# Shaping a nanobody against an archaeal PadR domain

The starting design is a 116-residue nanobody that sits against a largely helical face of its target, using all three CDR loops and part of its framework. That target is a transcription regulator PadR N-terminal domain-containing protein from unclassified Candidatus Bathyarchaeota. All structures and outcomes here are model predictions, and none comes from an experiment.

Target sequence: MPKPQGSCGATKMKILAIISNNGDDGQESYGYDIWRTMKESFHIYLDDKDIGNVYHHLNDLCALNYVSRDDSVPDGRCFYNVTDEGRAVKTKYSQYVEILKSGK

Starting nanobody: EVQLVESGGGLVQAGGSLRLSCAASGSISSIEGMGWYRQAPGKQRVVVASIFSNGSIRYSNSVKGRFTISRDNAKNTVYLQMNSLKPEDTAVYYCWLIDEDFDTYWGQGTQVTVSS

Predicted starting complex, target first:
Amino acid sequence: MPKPQGSCGATKMKILAIISNNGDDGQESYGYDIWRTMKESFHIYLDDKDIGNVYHHLNDLCALNYVSRDDSVPDGRCFYNVTDEGRAVKTKYSQYVEILKSGK
Amino acid sequence: EVQLVESGGGLVQAGGSLRLSCAASGSISSIEGMGWYRQAPGKQRVVVASIFSNGSIRYSNSVKGRFTISRDNAKNTVYLQMNSLKPEDTAVYYCWLIDEDFDTYWGQGTQVTVSS
Repeated sequence: MPKPQGSCGATKMKILAIISNNGDDGQESYGYDIWRTMKESFHIYLDDKDIGNVYHHLNDLCALNYVSRDDSVPDGRCFYNVTDEGRAVKTKYSQYVEILKSGK
Repeated sequence: EVQLVESGGGLVQAGGSLRLSCAASGSISSIEGMGWYRQAPGKQRVVVASIFSNGSIRYSNSVKGRFTISRDNAKNTVYLQMNSLKPEDTAVYYCWLIDEDFDTYWGQGTQVTVSS
């Protein structure tokens, strides 16, 4: 079953905001760390099993070409970057970047 | 509410071809993009091909030159022509649709098996 409508879109924008904010700080964005930030800053995906939802949204963002996945790290993990196409929708996620910066 | 139904999968020899179809039905609002994921056993689901509302197309590097995505706008149907198939293309192929609110829909998938 697909996830409920509406909340999925906002969740994708929160993930874009996390990846964008990490890049501003010179930090790489790994899926586990994105999930922890969703929990800590946006208070969703509180259960450990919910990390799979983060990976599903990351896959969708890659399909839209808003996010690129880089698998060149030797330890077998992938990290994620916002693409030019993803930055073009910044007005949809900028409010979440503000939350991330203010809650440090 | 949107429903997606894939068809066209099957068993094929390496070097062969298959054509997948995906029909979208239901209350379809504005579409941001449609395309195909695939998931091999024990691996995560990955993007294969995307076709966007403005008509632009993207492929993963592993399928460029071999696969062709197309869309019949009148039928809300997307196709994936798969040529020069390799054993590493073996996977369940999922059609996806993402609307302008970035909500995602996908079907139950169709199995593609490429024997060496």

Numbering is sequential along each chain and follows no antibody scheme. Binder residues Tyr37, Val47, Ser50 and Trp96 gather around target Ala63, while the binder's Glu32, Phe52, Ile98 and Phe102 rest on target Leu64. Polar contacts flank this patch: binder Arg58 hydrogen-bonds to target Asn65, and binder Thr104 to target Lys12 and Asp60.

Each candidate mutates the binder. It is made from the best design so far and compared with it, and its mutations carry forward only where stated.

## Around target Ala63 and Leu64

What happens with S50D/I98V, which puts an acid in CDR2 and trims a side chain in CDR3?

Result: The pair is expected to reduce affinity sharply. Ser50 had hydrogen-bonded to the backbone of target Ala63, and Ile98 lay against target Asp60 and Leu64; now no reliable pose emerges. Aspartate lacks serine's hydroxyl donor and valine fills less space, so either could be responsible.

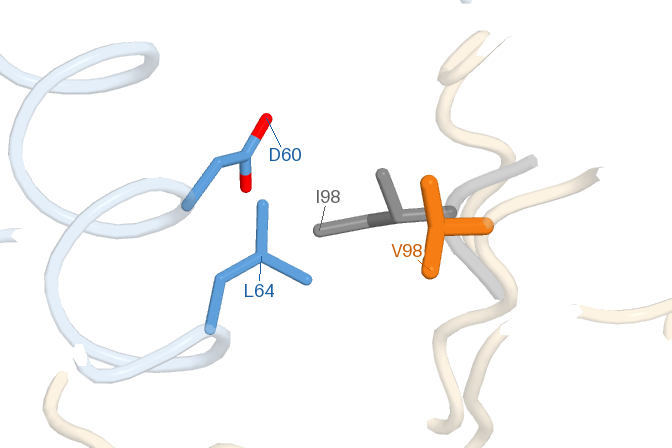
I98V near target Asp60 and Leu64, with the old side chain gray, the new one orange and target residues blue. Dashes in these pictures mark polar contacts in a single prediction; some don't hold up in repeat predictions, and the text doesn't count them.

How about E32R/W96S, reversing a charge in CDR1 and removing a large ring system from CDR3?

Result: It underperforms badly in silico. Glu32 had touched target Leu64 and hydrogen-bonded to target Tyr66, while Trp96 covered target Ala63. Both contacts are plausibly disturbed, but the candidate cannot be placed with confidence and the two effects cannot be separated.

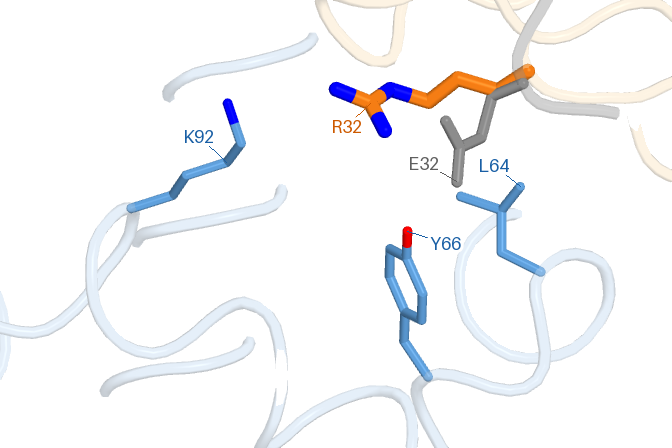
E32R beside target Leu64, Tyr66 and Lys92.

What does W96D do on its own?

Result: The predicted effect is strongly negative, with no dependable binding arrangement. A small, charged aspartate is a poor substitute for an indole against the methyl group of target Ala63. Trp96 may also support the base of CDR3.

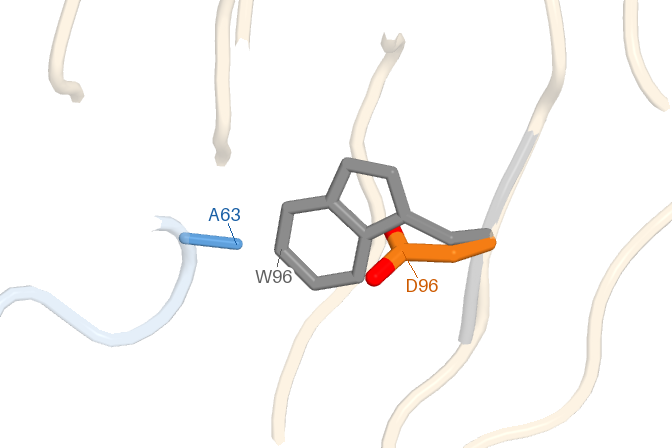
W96D next to target Ala63.

## CDR3 and the aromatic position in CDR2

Farther along CDR3, what follows when F102E/Y105L exchanges two aromatics for an acid and a leucine?

Result: This is predicted to be very harmful, and the pose becomes uncertain. Tyr105 had no lasting contact, whereas Phe102 nestled among target Met13, Leu64, Tyr66 and Lys92, its backbone hydrogen-bonded to target Lys12. Charge in that largely nonpolar setting is the likelier cause, though this pair cannot prove it.

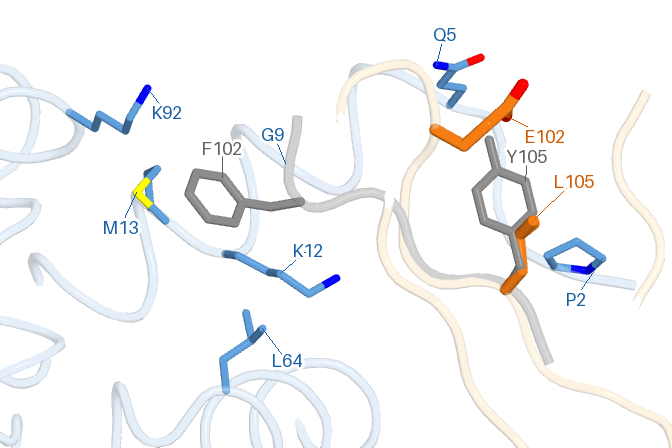
F102E/Y105L with target residues including Gln5, Lys12, Met13, Leu64 and Lys92.

Suppose F52Y/D99N adds a hydroxyl in CDR2 and neutralizes an acid in CDR3: what would you expect?

Result: The candidate outperforms the start by a wide margin in silico and becomes the best design so far. Where Phe52 simply leaned on target Leu64, Tyr52 hydrogen-bonds to that residue's backbone and lies against target Tyr66 and Glu85. Binder position 99 has no steady contact before or after.

The pose also shifts. Binder Arg45 gains a hydrogen bond to the backbone of target Asn59 and a salt bridge with target Asp60, and binder Trp96 reaches target Leu64. The binder's Glu32, Tyr37 and Ser50 lose their hydrogen bonds to the target. A hydroxyl that anchors the ring could favor this new seating, although Asn99 may contribute.

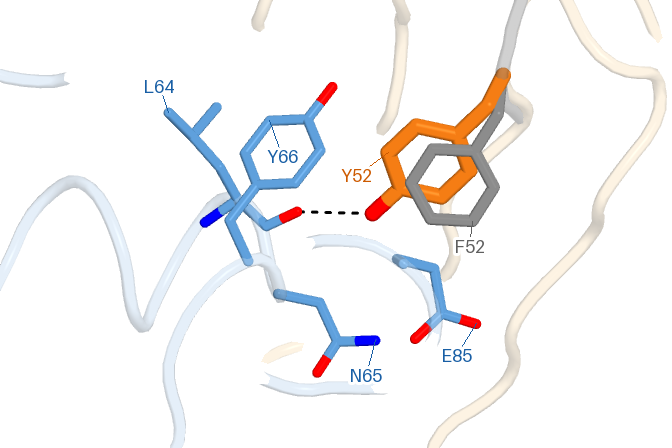
F52Y among target Leu64, Asn65, Tyr66 and Glu85.

With both mutations carried forward, how does F102T, a small polar residue in CDR3, fare?

Result: A large loss of affinity is expected. In the shifted pose, Phe102 fills a pocket lined by target Gly9, Met13, Leu16, Tyr66, Val89 and Lys92. Threonine is probably too short and polar to fill it, and no convincing complex forms.

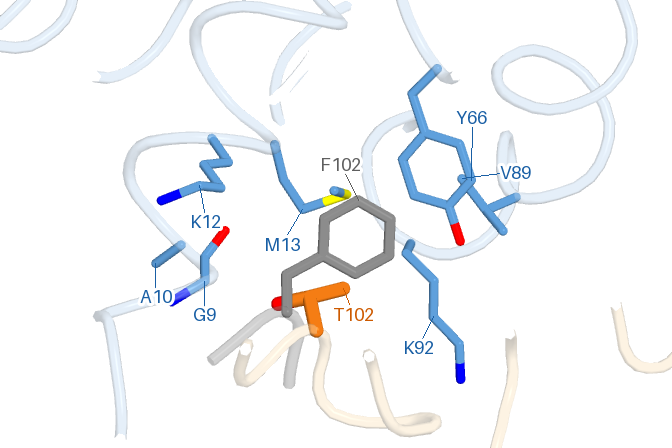
F102T with target residues including Gly9, Met13, Tyr66, Val89 and Lys92.

What about S56R/F102R, placing long, positive side chains in CDR2 and CDR3?

Result: It underperforms severely in silico, without a trustworthy pose. Ser56 had no steady partner, so suspicion falls on the loss of Phe102. Arginine has the length for that pocket but would bring its charge close to target Lys12 and Lys92.

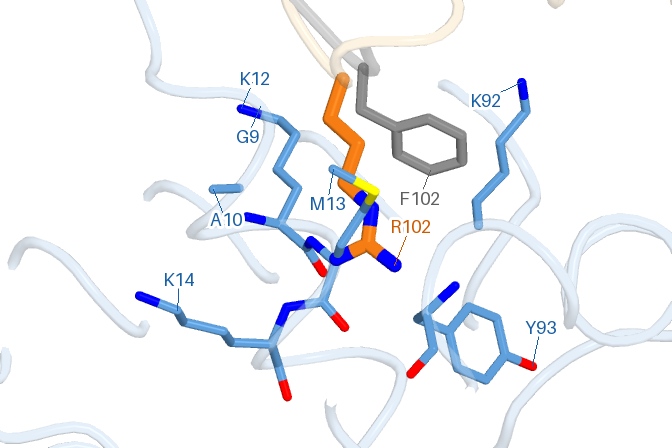
F102R with target residues including Lys12, Met13, Lys14 and Lys92.

What if Y52F takes the CDR2 hydroxyl away while binder Asn99 stays?

Result: The mutation is predicted to be highly harmful. Phenylalanine cannot hydrogen-bond to the backbone of target Leu64, and the binder no longer settles into a clear position. This isolates the hydroxyl as important here: Asn99 alone does not deliver the earlier gain.

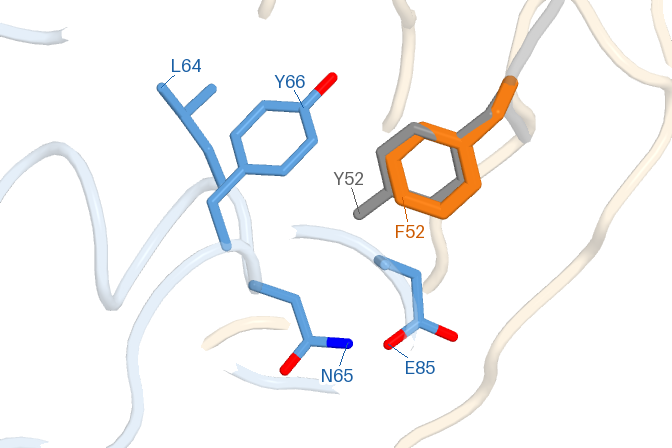
Y52F beside target Leu64, Asn65, Tyr66 and Glu85.

How does CDR3 respond to E100W/F102V, which introduces one large and one small hydrophobic residue?

Result: The predicted effect is heavily negative, leaving the binding mode unresolved. Glu100 had used its backbone to hydrogen-bond to target Lys92. Valine may underfill the space that Phe102 occupied, or the bulky tryptophan may distort the loop.

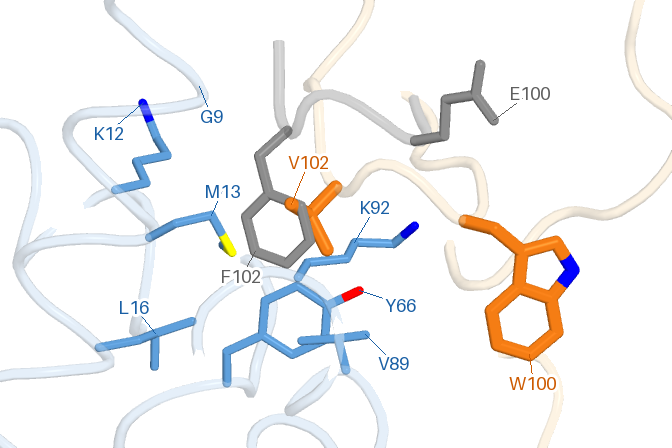
E100W/F102V with target residues including Met13, Leu16, Tyr66 and Lys92.

## The rim, from target Asn65 to Gly9

At the end of CDR2, what comes of R58H, trading a long cation for a compact ring?

Result: R58H is expected to enhance affinity and is carried forward. Since the pose shifted, Arg58 had only grazed target Asn65 and Glu85; His58 both rests on that asparagine and hydrogen-bonds to it. Binder Val47 now meets it too, and binder Arg45 settles against target Asn59. The shorter side chain may let this edge close more snugly.

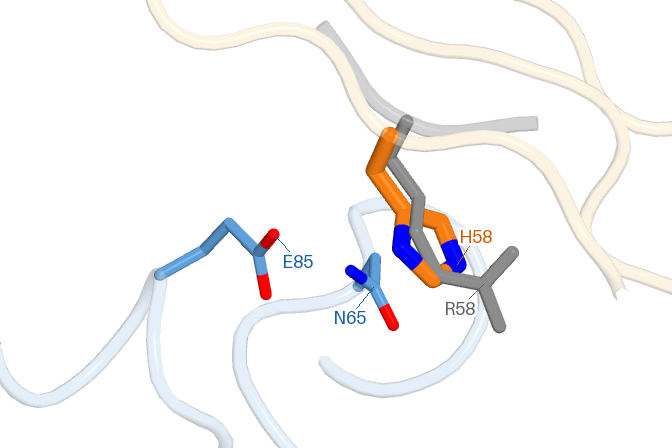
R58H near target Asn65 and Glu85.

What happens when D101N/D103M removes two negative charges from CDR3?

Result: The pair is predicted to be harmless but no real gain, and is not kept. Binder position 101 stays at the fringe of target Gly9 and Met13. Asp103 had hydrogen-bonded to the backbone of target Gly9, whereas methionine merely brushes target Gly6, Cys8 and Gly9, suggesting that this bond is dispensable.

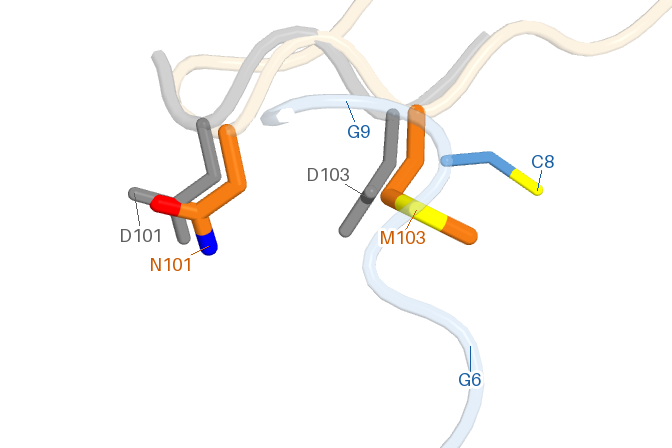
D101N/D103M beside target Gly6, Cys8 and Gly9.

## The face around target Tyr66, Glu85 and Lys92

And D101Y/F102L, which adds a ring at one CDR3 position and removes it from the next?

Result: The predicted effect is about neutral, so the best design so far stands. Tyr101 remains as peripheral as the aspartate was. Leu102 holds on to target Gly9, Met13 and Lys92, though not the rest of the pocket. Binder Glu32 gains contact with target Val89 and Lys92, while binder Val47 leaves target Asn65. Leucine seems to supply enough nonpolar bulk, at least alongside Tyr101.

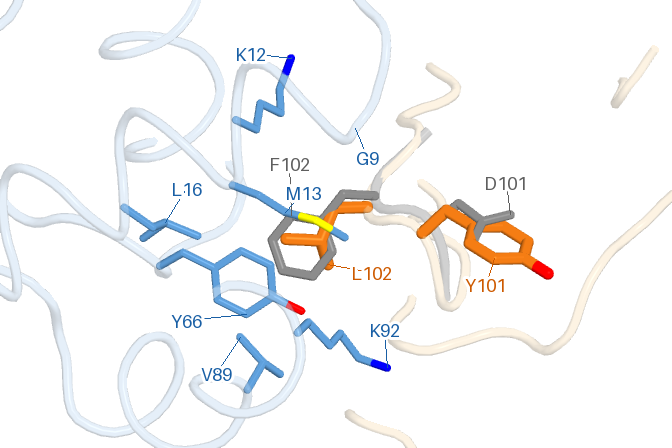
D101Y/F102L with target residues including Gly9, Met13, Leu16 and Lys92.

Where does Y52R/N99D land, with a cation in CDR2 and the original acid back in CDR3?

Result: It underperforms greatly in silico. Arg52 still lies along target Tyr66 and Glu85 but lacks the hydrogen bond to the backbone of target Leu64. Binder Ile98 moves from target Tyr66 to Leu64, binder Phe102 loses target Leu16, and binder Arg45 loosens against target Asn59. This fits an anchoring role for Tyr52, though N99D may share the blame.

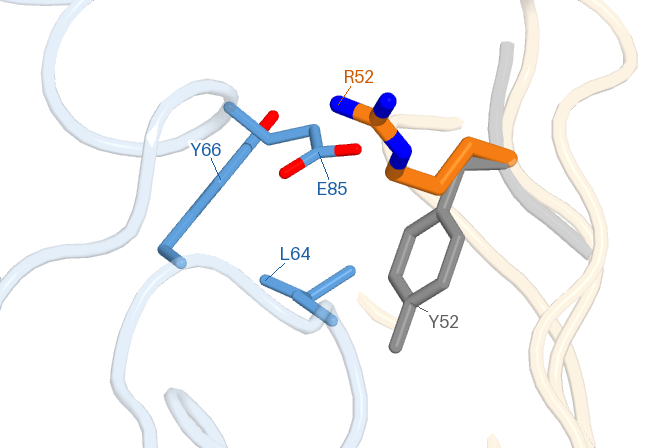
Y52R among target Leu64, Tyr66 and Glu85.

What if E32D/E100D shortens an acid in both CDR1 and CDR3?

Result: Expected affinity is essentially unchanged, and neither mutation is kept. Glu32 had only skimmed target Tyr66, Val89 and Lys92, while Asp32 forms a salt bridge with that lysine. Asp100 preserves the backbone hydrogen bond to the same residue. An exposed salt bridge may barely repay the cost of displacing water.

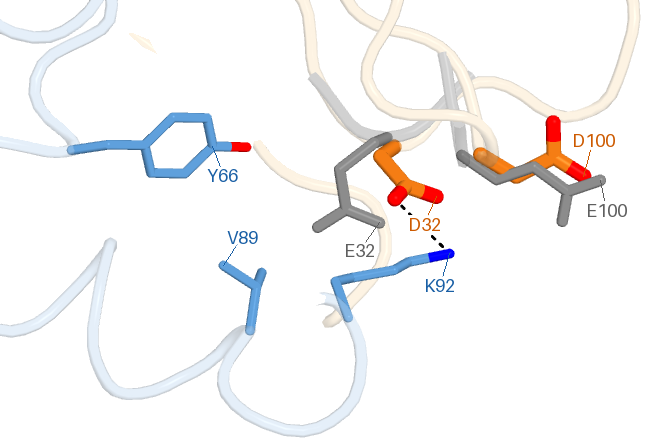
E32D/E100D near target Tyr66, Val89 and Lys92.

How does I98L/D103P fare, moving a side-chain branch and putting proline into CDR3?

Result: It is predicted to be very harmful, and no credible pose is found. Ile98 had rested on target Tyr66, with binder Asp103 bonded to the backbone of target Gly9. Since methionine was tolerated at 103, proline's backbone constraint or leucine's different shape is a likelier cause than the missing bond.

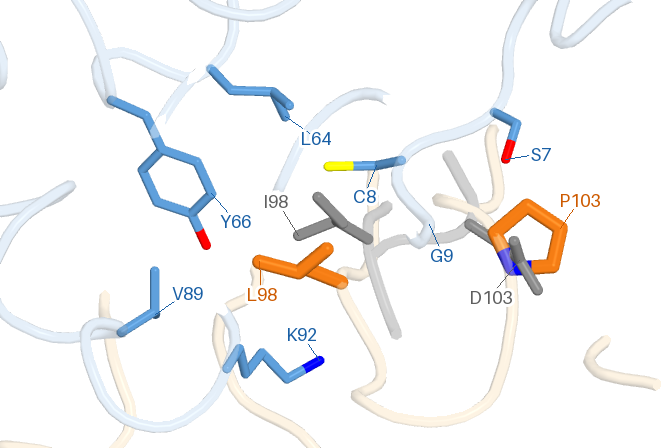
I98L/D103P with target residues including Gly9, Leu64 and Tyr66.

What would you guess for E32M/H58Q, with a nonpolar chain in CDR1 and an amide in CDR2?

Result: The predicted effect is strongly negative. Met32 sits against target Val89 and Lys92, which glutamate hardly reached. Gln58 transfers histidine's hydrogen bonding and packing from target Asn65 to Glu85, and the binder's Arg45 and Val47 lose their packing on target Asn59 and Asn65, respectively. Loosening that edge may outweigh the new contacts.

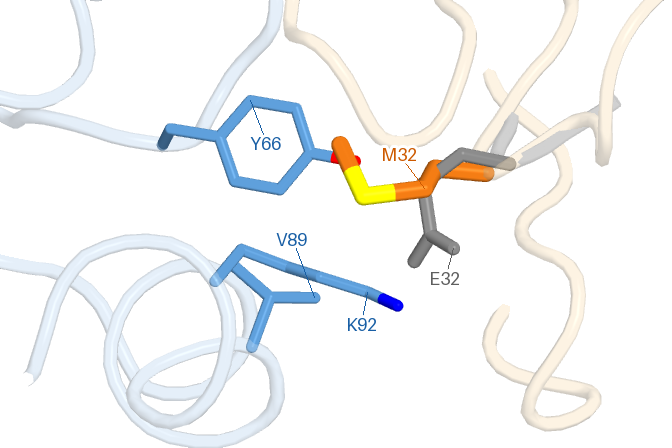
E32M beside target Tyr66, Val89 and Lys92.

What does I98F/D101Q do, bringing a ring and an amide into CDR3?

Result: Affinity is expected to fall steeply, and the binder's placement becomes unclear. Asp101 was marginal to the interface and has tolerated other replacements. The likelier problem is that phenylalanine crowds the space where Ile98 met target Tyr66.

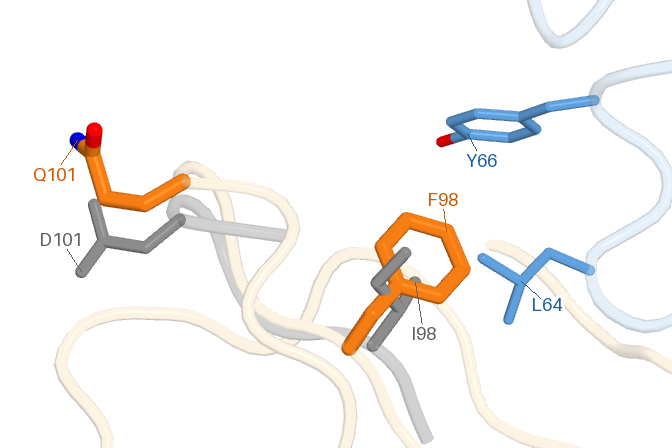
I98F/D101Q near target Leu64 and Tyr66.

## CDR2 beside target Asn65 and Ala88

What follows when S50K/N54D puts opposite charges into CDR2?

Result: This candidate underperforms by a wide margin in silico and has no well-defined pose. Ser50 had made only glancing contact with target Asn65, as had binder Asn54 with target Ala88. A light contact need not mean spare room: lysine may not fit, though the new acid could also matter.

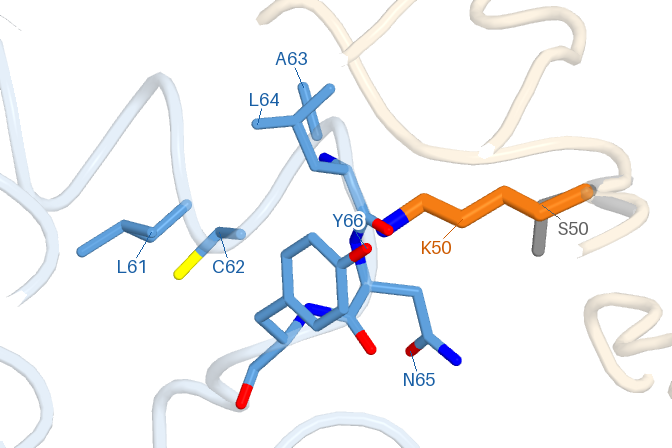
S50K with target residues including Ala63, Leu64, Asn65 and Tyr66.

And if S50G/N54S makes the same two side chains smaller?

Result: The pair is predicted to be helpful and is kept. The faint contacts with target Asn65 and Ala88 fade, and neither new residue has a steady partner. The contacts do not explain the gain, and neither mutation can be credited alone.

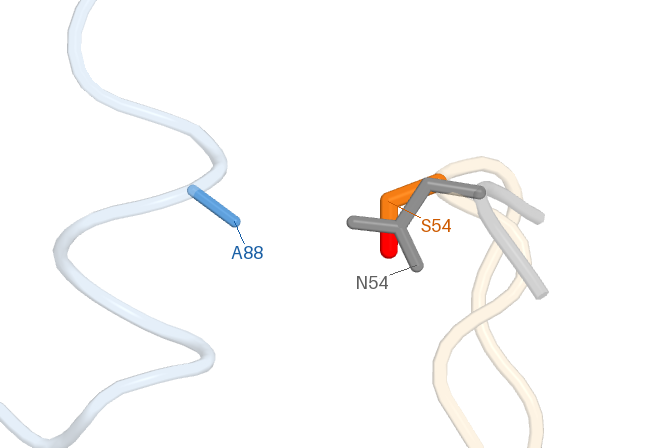
N54S near target Ala88.

## The whole interface

The best design overall carries S50G/F52Y/N54S/R58H/D99N. It far outperforms the start in silico, with a confidently predicted interface.

Final nanobody: EVQLVESGGGLVQAGGSLRLSCAASGSISSIEGMGWYRQAPGKQRVVVAGIYSSGSIHYSNSVKGRFTISRDNAKNTVYLQMNSLKPEDTAVYYCWLINEDFDTYWGQGTQVTVSS

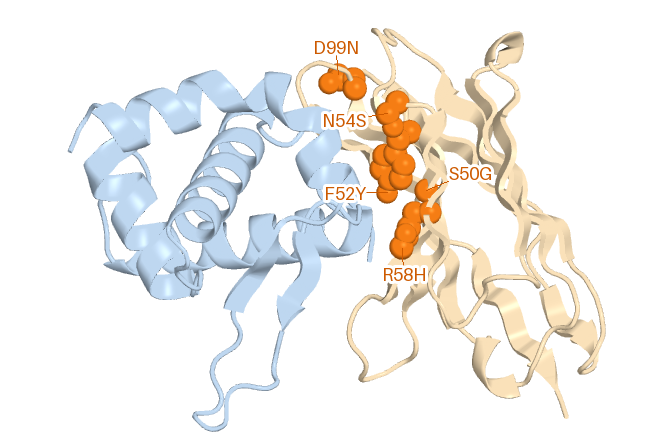
The final complex, with the target pale blue, the binder pale orange and side chains that differ from the start as orange spheres.

What does this target want from a binder? The predictions favor tyrosine at binder position 52, bonded to the backbone of target Leu64, and a compact histidine at 58 against target Asn65. At 102 they favor a sizeable nonpolar side chain for the pocket around target Met13: phenylalanine, or leucine in the one pairing tried. They also favor retaining binder Trp96 and Ile98 over target Leu64 and Tyr66, and small residues at 50 and 54, although the evidence for 50, 54 and 98 comes only from paired mutations.

The modelled framework contributes as well, through positions never varied: binder Arg45 pairs with target Asp60, and binder Trp106 covers target Lys3, Asp60, Ala63 and Leu64. Binder positions 101 and 103 appear more forgiving, with proline at 103 a possible exception.

The predictions disfavor losing the hydroxyl of Tyr52, placing small or charged residues at 96 or 102, and probably putting charge at 50 or reshaping 98. They reward a well-filled nonpolar center held by well-placed hydrogen bonds, while an added contact at the edge does not by itself raise predicted affinity.